Target, S-formylglutathione hydrolase FrmB from Escherichia coli: MELIEKHASFGGWQNVYRHYSQSLKCEMNVGVYLPPKAENEKLPVLYWLSGLTCNEQNFITKSGMQRYAAEHNIIVVAPDTSPRGSHVADADRYDLGQGAGFYLNATQAPWNEHYKMYDYIRNELPNLVMHHFPATARKSISGHSMGGLGALVLALRNPDEYVSVSAFSPIVSPSQVPWGQQAFAAYLGENKDAWLDYDPVSLISQGQRVAEIMVDQGLSDDFYAEQLRTPNLEKICQEMNIKTLIRYHEGYDHSYYFVSSFIGEHIAYHANKLNMR

Starting minibinder: MTEKQREELRRFLRRAIRSVKKFIAAAESDGGNAEAAVRFAFDNMDSPFSELKRFLRRIRGDDDDFEDFFDFFF

Modelled complex:
Amino acid sequence: MELIEKHASFGGWQNVYRHYSQSLKCEMNVGVYLPPKAENEKLPVLYWLSGLTCNEQNFITKSGMQRYAAEHNIIVVAPDTSPRGSHVADADRYDLGQGAGFYLNATQAPWNEHYKMYDYIRNELPNLVMHHFPATARKSISGHSMGGLGALVLALRNPDEYVSVSAFSPIVSPSQVPWGQQAFAAYLGENKDAWLDYDPVSLISQGQRVAEIMVDQGLSDDFYAEQLRTPNLEKICQEMNIKTLIRYHEGYDHSYYFVSSFIGEHIAYHANKLNMR
Amino acid sequence: MTEKQREELRRFLRRAIRSVKKFIAAAESDGGNAEAAVRFAFDNMDSPFSELKRFLRRIRGDDDDFEDFFDFFF
């Protein structure tokens, strides 16, 4: 791992590293916040998954999370959203290709060569973090938009691996909305049964569970009705008796102004769960 | 700048151009999400230039002539 950025922040260090990913067969950037206590102790980890058009920079520069990570003594890891490079398949669209990995393992050419974000987040990245940083095996996951989809899918399919899960403005029914239908058709092919493995509402309806799901959703979010559909997650959780902390906020939109307003509560939530036995 | 640095600059500029092209594609989309897609892509526009910014900062100290160029644009 190569250190490419280092910034003091709230007594800790906001770093960015570059490493070659075996899962993605390209170099990947990863933001890592090390709170001051990490110099003396191994700490639990919160993984943050970003949304469409983003990389590791949006969250680490716009969210204000470092103050809360330092306060609660957790390491925060924010990877890029897709494989990158001139040799990596791409599209002239914001919602497909580079910047839009959808946290899945693509099975259809040309995407299947590099687009293995599910394996990267689930397997490669946690092992890398535990090897290079004073990190325990206790981890939680969160994300925004496409990254909220990713966090929900990862936690629901691996409930023993993640202590807690939360999301901002998540895509909850990707198989039923334009963003997800277009991406899944490209990445996974036209067999819609394969799409259900990456659809949180579908996973829950089929019996996948976690102990609790925390979500914040802005009601002035322009994607709310057509792409996100957060109430569908709430509904299936009620039907399947999954505990939820889902809040709706008048006047808030899809931006990092929304994320920064509530990130402190999410970090406190995860830190509380991570510090329990 | 060395020829190697010039090639790296071209690669990062091409990445930035690809990101701008994706923004333009969002602005030209039909349907109910077009205005929202433009606003969303615009709010995230600074992200596509992050690797270019990092590259330019890295070579700034290696080339005195480029330091003047860098200060002009950044």
């Amino acid at each position: 791992m190569e250190l490419i950025e280092k910034h003091a922040s709230f007594g800790g260090w906001q770093n960015v590293y570059r490493h070659y990913s075996q899962s993605l067969k390209c170099e990947m950037n990863v933001g890592v916040y090390l709170p001051p206590k990490a110099e003396n102790e191994k700490l639990p980890v919160l993984y943050w998954l970003s949304g469409l058009t983003c990389n590791e920079q949006n969250f680490i520069t716009k969210s204000g999370m470092q103050r809360y990570a330092a306060e609660h003594n957790i390491i925060v890891v924010a990877p890029d959203t897709s494989p990158r490079g001139s040799h990596v398949a791409d599209a002239d669209r914001y919602d497909l290709g580079q910047g839009a990995g959808f946290y899945l393992n693509a099975t259809q050419a040309p995407w299947n060569e590099h687009y293995k974000m599910y394996d990267y987040i689930r397997n490669e990245l946690p092992n890398l973090v535990m090897h290079h940083f004073p990190a325990t095996a206790r981890k939680s996951i969160s994300g925004h938009s496409m990254g909220g989809l990713g966090a929900l899918v990862l936690a629901l399919r691996n409930p023993d691996e993640y202590v807690s899960v939360s999301a901002f403005s998540p895509i909850v029914s990707p198989s039923q909305v334009p963003w997800g239908q277009q991406a899944f058709a490209a990445y996974l092919g036209e067999n819609k049964d394969a799409w259900l493995d990456y659809d949180p509402v579908s996973l829950i309806s089929q019996g996948q569970r976690v102990a609790e799901i925390m979500v914040d959703q802005g009601l002035s979010d322009d994607f709310y009705a057509e792409q996100l559909r957060t109430p569908n997650l709430e509904k299936i959780c009620q039907e399947m008796n999954i505990k939820t902390l889902i809040r709706y906020h008048e006047g808030y939109d899809h931006s990092y102004y929304f994320v920064s307003s509530f990130i402190g509560e999410h970090i406190a939530y995860h830190a509380n769960k991570l510090n329990m036995r | 700048m060395t020829e190697k640095q010039r090639e790296e600059l071209r690669r990062f500029l091409r990445r930035a151009i690809r990101s701008v092209k994706k923004f333009i594609a969002a602005a030209e989309s039909d349907g109910g999400n077009a205005e929202a897609a433009v606003r969303f892509a615009f709010d995230n526009m600074d992200s596509p230039f992050s690797e270019l910014k990092r590259f330019l900062r890295r070579i700034r100290g290696d080339d005195d002539d480029f330091e003047d160029f860098f200060d002009f644009f950044f």

All structures and effects on binding reported here came from computer modelling and scoring of the interface, not from experiments.

## Design 1: K22L

K22L, in helix 1 of the binder, reduced predicted binding relative to the starting sequence, which remained the template. K22 had formed a salt bridge with target D90, hydrogen-bonded to the backbone of A91, R93, L96 and Q98, and rested against R93 and Y94. The leucine variant could not be placed reliably on the target. Leucine has neither a charge nor a side-chain hydrogen-bond donor, so it probably left this polar loop without a partner.

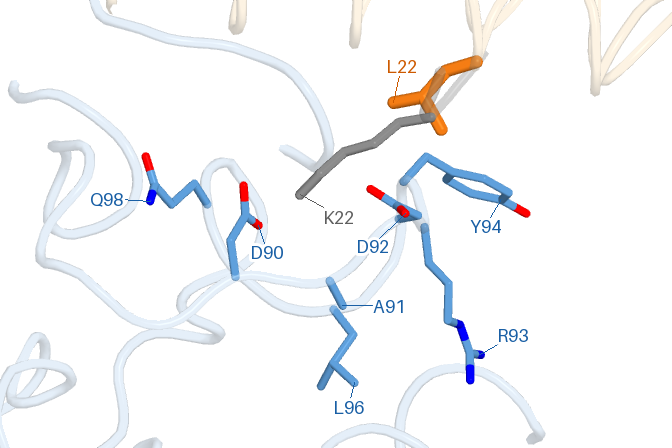
K22L beside the target loop from D90 to Q98, with the old side chain in gray, the new one in orange and target residues in blue. Each close-up shows one of several predicted models, with close polar atoms joined by dashes; the text counts only contacts that most of the models share.

## Design 2: R58M

R58M, in helix 2, was predicted to be tolerated but was not adopted. The arginine had no consistent target partner in the template, which may explain why removing its charge mattered little. The variant's binding position was uncertain, however, so nothing could be concluded about the methionine's contacts.

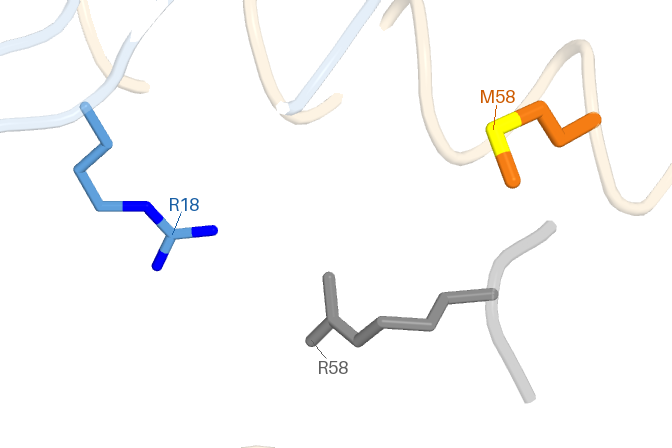
R58M near target R18, with the variant superimposed on the earlier design's pose.

## Design 3: A26S

With A26S in helix 1, predicted binding was essentially unchanged, and the template kept its alanine. Serine lay against target Y94 as alanine had, and added a hydrogen bond to its backbone. Binder F23 and A25 also came into contact with target Y94 and D92, respectively. Meanwhile, binder K22 lost its hydrogen bonds to the backbone of target A91 and R93 and its contact with Y94, so gains and losses may have cancelled.

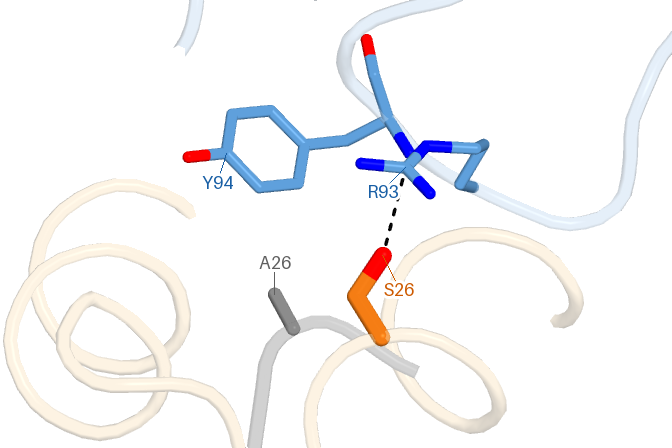
A26S with target R93 and Y94.

## Design 4: S50D

The helix 2 substitution S50D was about level with the template by the score and was not kept. Neither serine nor aspartate engaged the target consistently, so the new charge apparently had little to attract or repel. Binder S47 lost its hydrogen bond to target N58 at no evident cost.

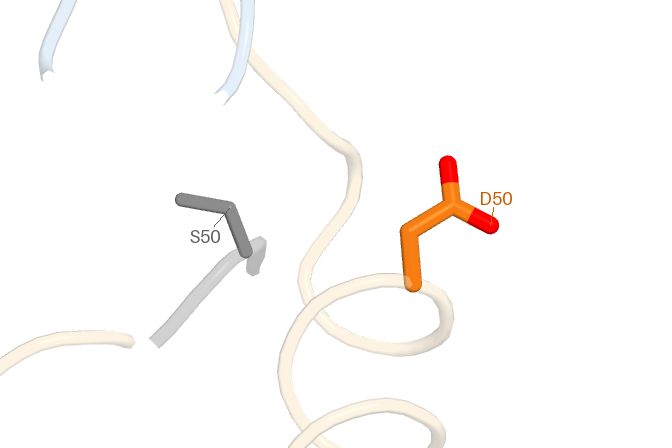
S50D, with the old binder superimposed on the new pose and no target residue near enough to draw.

## Design 5: D46L

D46L, in helix 2, left predicted binding about the same, and the template stood. The aspartate's salt bridge with target K62 gave way to a glancing contact between leucine and target T61. Binder S47 exchanged its hydrogen bond to target N58 for one to the backbone of T53 and a contact with C54, while binder E51 paired with target R18. Either these changes compensated, or the original salt bridge was worth little, as is common for ion pairs exposed to water.

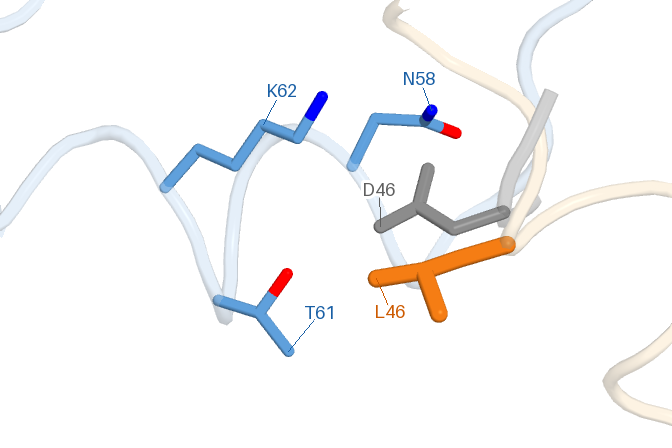
D46L with target N58, T61 and K62.

## Design 6: K22E

Reversing a charge in helix 1 with K22E was predicted to be damaging, so the lysine stayed. No dependable model of the complex emerged. Glutamate would be expected to repel target D90, the lysine's salt-bridge partner, and it cannot donate hydrogen bonds to the loop's backbone carbonyls as the lysine did.

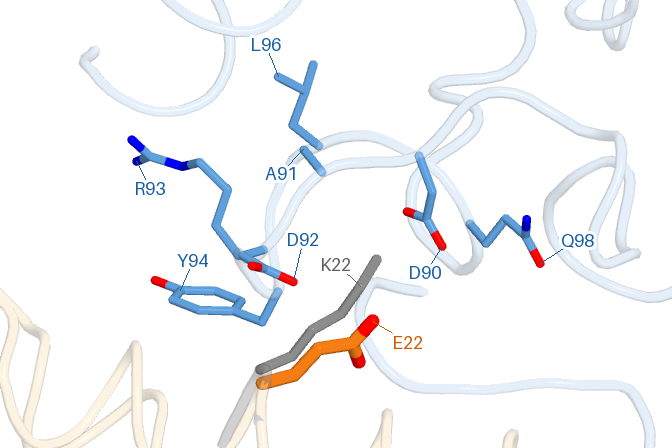
K22E with target D90 to Y94, L96 and Q98.

## Design 7: E51P

E51P, in helix 2, was neither superior nor inferior by the score and was not carried forward. Glutamate had hydrogen-bonded to target N29, whereas proline found no lasting partner. Binder F40 moved from target F223 to S255 and Y256, and binder S47 lost its bond to target N58. The N29 interaction therefore seemed dispensable, although proline's tendency to disrupt helices remained a general reason for caution.

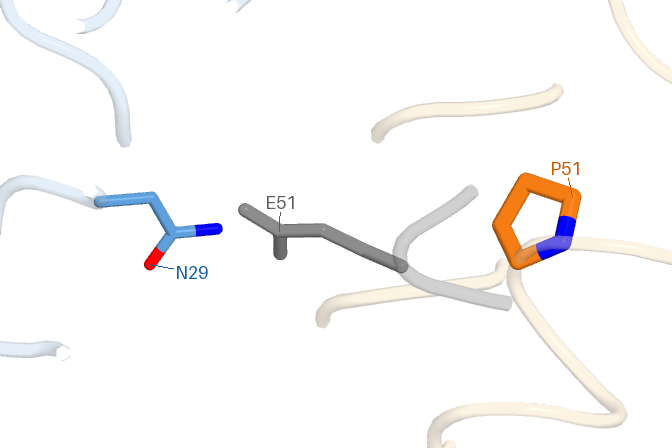
E51P with target N29.

## Design 8: K22R

The modelled interface deteriorated with K22R in helix 1, and the template was retained. The variant's placement was too uncertain to assign contacts. Since arginine preserves the positive charge, charge alone did not appear sufficient. Together with the leucine and glutamate results, this suggested that target D90 and the nearby backbone suited lysine's compact ammonium group better than arginine's broad, flat guanidinium.

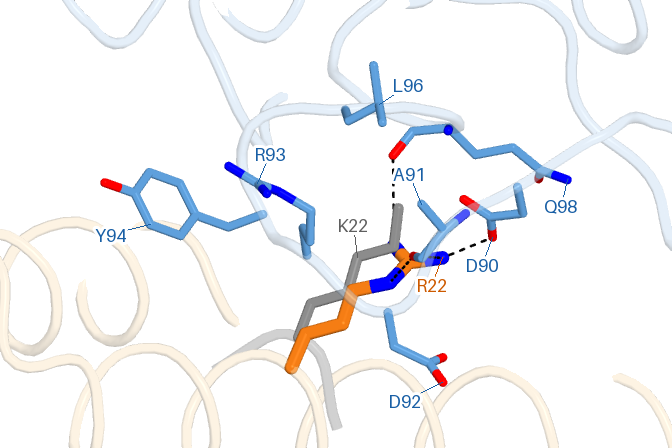
K22R beside the target loop containing D90, R93, Y94 and Q98.

## Design 9: F40M

F40M, in helix 2, greatly improved predicted binding, and this design became the template. Phenylalanine had lain against target L52, T53, F223 and H254. Methionine kept F223, gave up the others and reached target Y94. Elsewhere, binder A25 met target R93 as binder K22 lost its packing there, and binder N33 gained a hydrogen bond to the backbone of target D222. Binder N44 settled against target C54 while losing a side-chain hydrogen bond to N58.

The flexible, sulfur-containing chain may have fitted the aromatic rings of Y94 and F223 better than a rigid phenyl group, letting neighbouring residues seat more favorably.

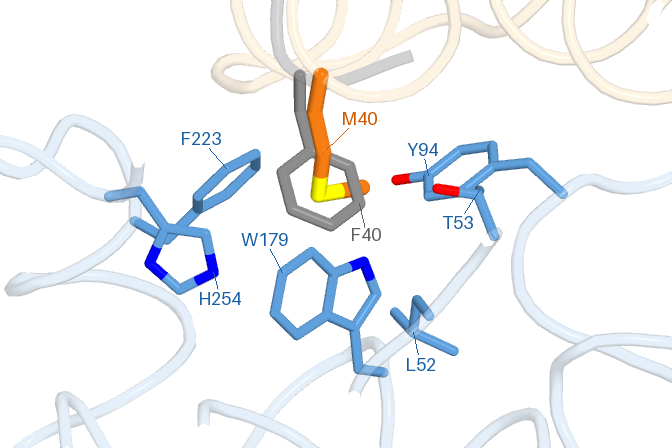
F40M among target L52, T53, Y94, W179, F223 and H254.

## Design 10: N44S

Adding N44S in helix 2 gave a design far inferior to the F40M template by the score, and it was dropped. Asparagine had hydrogen-bonded to target T53 and the backbone of L52, nestled against T53 and C54, and bonded through its own backbone to N58. Serine retained only the T53 interactions. Binder R18 also lost a hydrogen bond to target Q98, and the new contacts of binder A25 and N33 disappeared. Serine was probably too short to span this site, with consequences for how both helices sat.

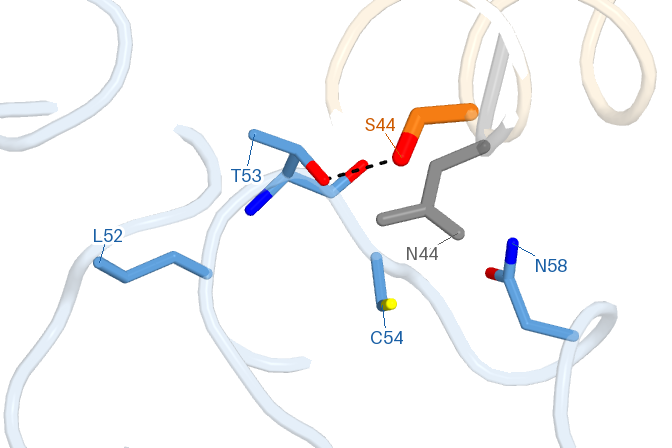
N44S with target L52, T53, C54 and N58.

## Design 11: R18H

R18H, in binder helix 1, was predicted to be advantageous and joined F40M in the template. Arginine had formed a salt bridge with target D90 and had both hydrogen-bonded to and leaned on Q98. Histidine made a hydrogen bond to D90 and still leaned on Q98. These contacts did not explain the gain. One possibility was that a smaller, largely neutral side chain was easier to accommodate beside binder K22, which already paired with D90.

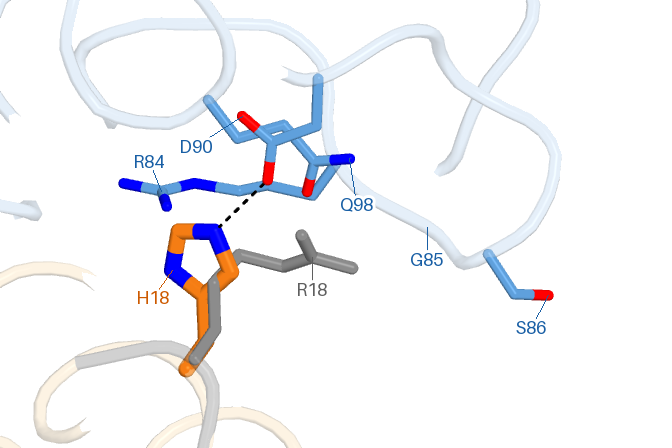
Binder R18H with target R84, G85, S86, D90 and Q98.

## Design 12: R14K

Predicted binding was effectively unchanged by R14K in helix 1, so the template remained F40M+R18H. Neither side chain held a persistent contact with the target, and the exchange preserved the positive charge, which presumably left the interface little to respond to.

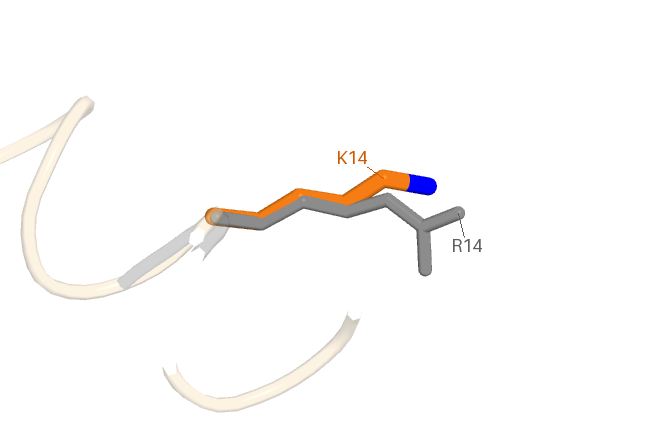
R14K, with no target residue close enough to be shown.

## Design 13: A41Q

A41Q, in helix 2, was inferior by the score and was set aside. Alanine had only grazed target T53, whereas glutamine pressed against it and formed a hydrogen bond. The added contacts did not account for the decline. Fitting a longer polar chain here may have cost more in crowding and lost hydration than the bond returned.

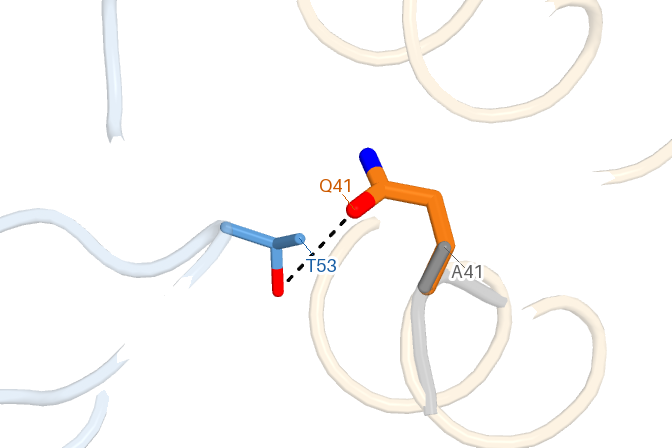
A41Q with target T53.

## Design 14: I59V

Shortening a helix 2 side chain with I59V was predicted to be tolerated, and the template did not change. Neither isoleucine nor valine was in regular contact with the target. Both are hydrophobic and branched at the beta carbon, so any role within the binder was probably preserved.

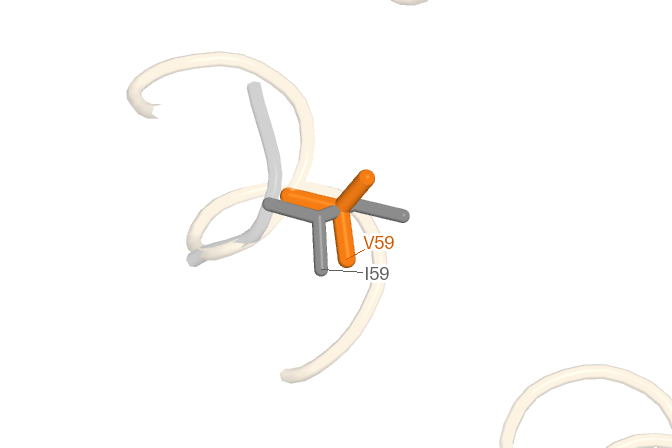
I59V, with no target residue within drawing distance.

## Design 15: A26W

The modelled interface deteriorated sharply with A26W in helix 1, and alanine was kept. A26 had sat directly against target Y94, and the tryptophan variant yielded no trustworthy binding arrangement. Because serine had been tolerated here in an earlier template, size was the likely problem: a bulky indole could have held the helix away from the target loop.

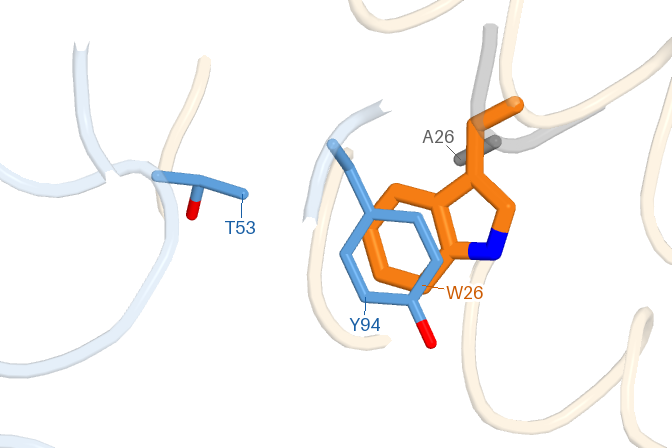
A26W with target T53 and Y94.

## Design 16: G32K

G32K, in the loop between helices 1 and 2, made no appreciable difference to predicted binding and was not adopted. Glycine had just brushed target E226. Lysine made fuller contact with that residue but formed no salt bridge, suggesting that merely placing a flexible positive side chain near an acid offered little.

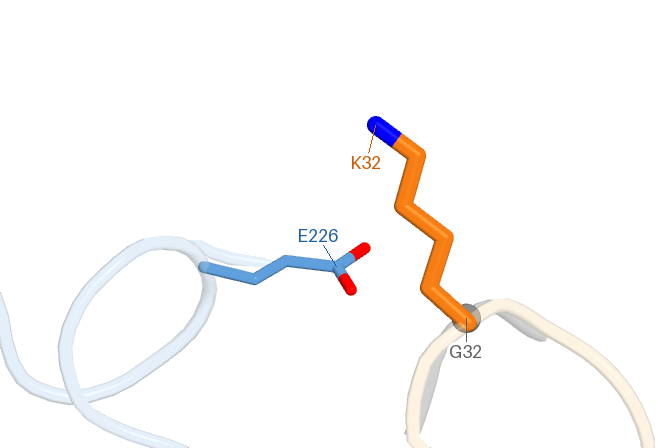
G32K with target E226.

## Design 17: F73Y

By the score, F73Y in helix 3 roughly matched the template, which was retained. Neither aromatic residue made a sustained contact with the target, so the added hydroxyl apparently had no partner across the interface.

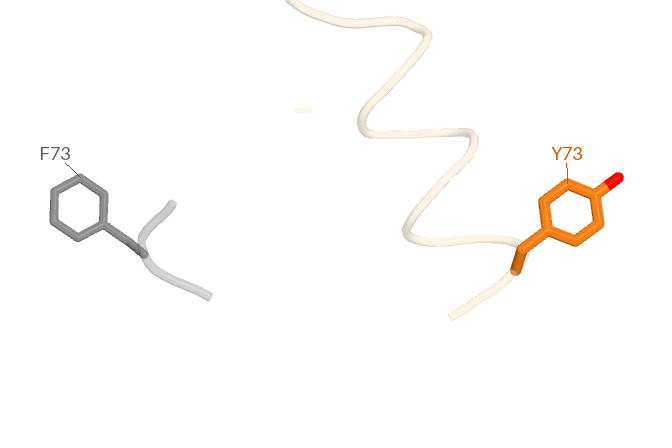
F73Y, with the old binder overlaid on the new pose and no target residue near enough to appear.

## What the predictions favored

The best design overall was F40M+R18H, with a confidently modelled interface and predicted binding far better than at the start.

Final sequence: MTEKQREELRRFLRRAIHSVKKFIAAAESDGGNAEAAVRMAFDNMDSPFSELKRFLRRIRGDDDDFEDFFDFFF

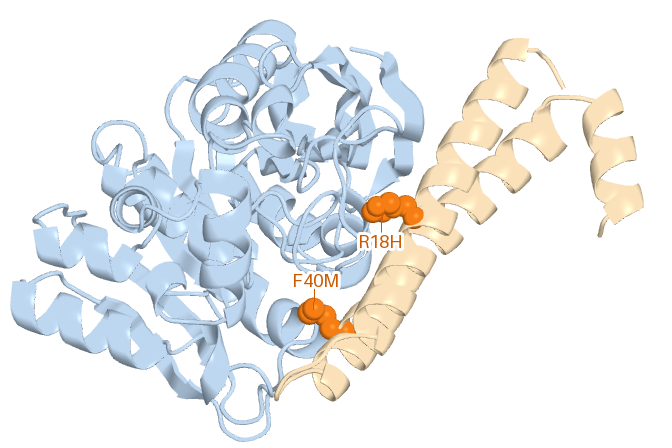
The whole final complex, with the target in pale blue, the binder in pale orange and the substituted side chains H18 and M40 as orange spheres.

On helix 1, the predictions favored lysine at binder position 22, pairing with target D90 and donating hydrogen bonds to the surrounding loop backbone. Histidine was preferred to arginine at position 18, beside target D90 and Q98, and position 26 suited a small residue, alanine or serine, against target Y94. On helix 2, they favored methionine over phenylalanine at 40, against target Y94 and F223, alanine at 41, and asparagine at 44 to engage target L52 to C54.

Polar contacts surrounded these positions in the final model. Binder K4, E8, R11, R15 and R39 formed salt bridges with target E2, R18, E27, E56 and D222, respectively. Binder R54 and R58 paired with target E5, and binder N33 hydrogen-bonded to target D222, E226 and Q227. The individual value of these contacts was not tested in the final design. Substitutions at binder positions 14, 32, 46, 50, 51, 58, 59 and 73 had little predicted effect in the templates where they were tried.

The predictions argued against replacing binder K22, even with arginine, shortening N44, or putting large side chains at 26 or 41. Overall, they appeared to favor side chains whose size and shape fitted the target's loops over those that simply added bulk, charge or hydrogen bonds.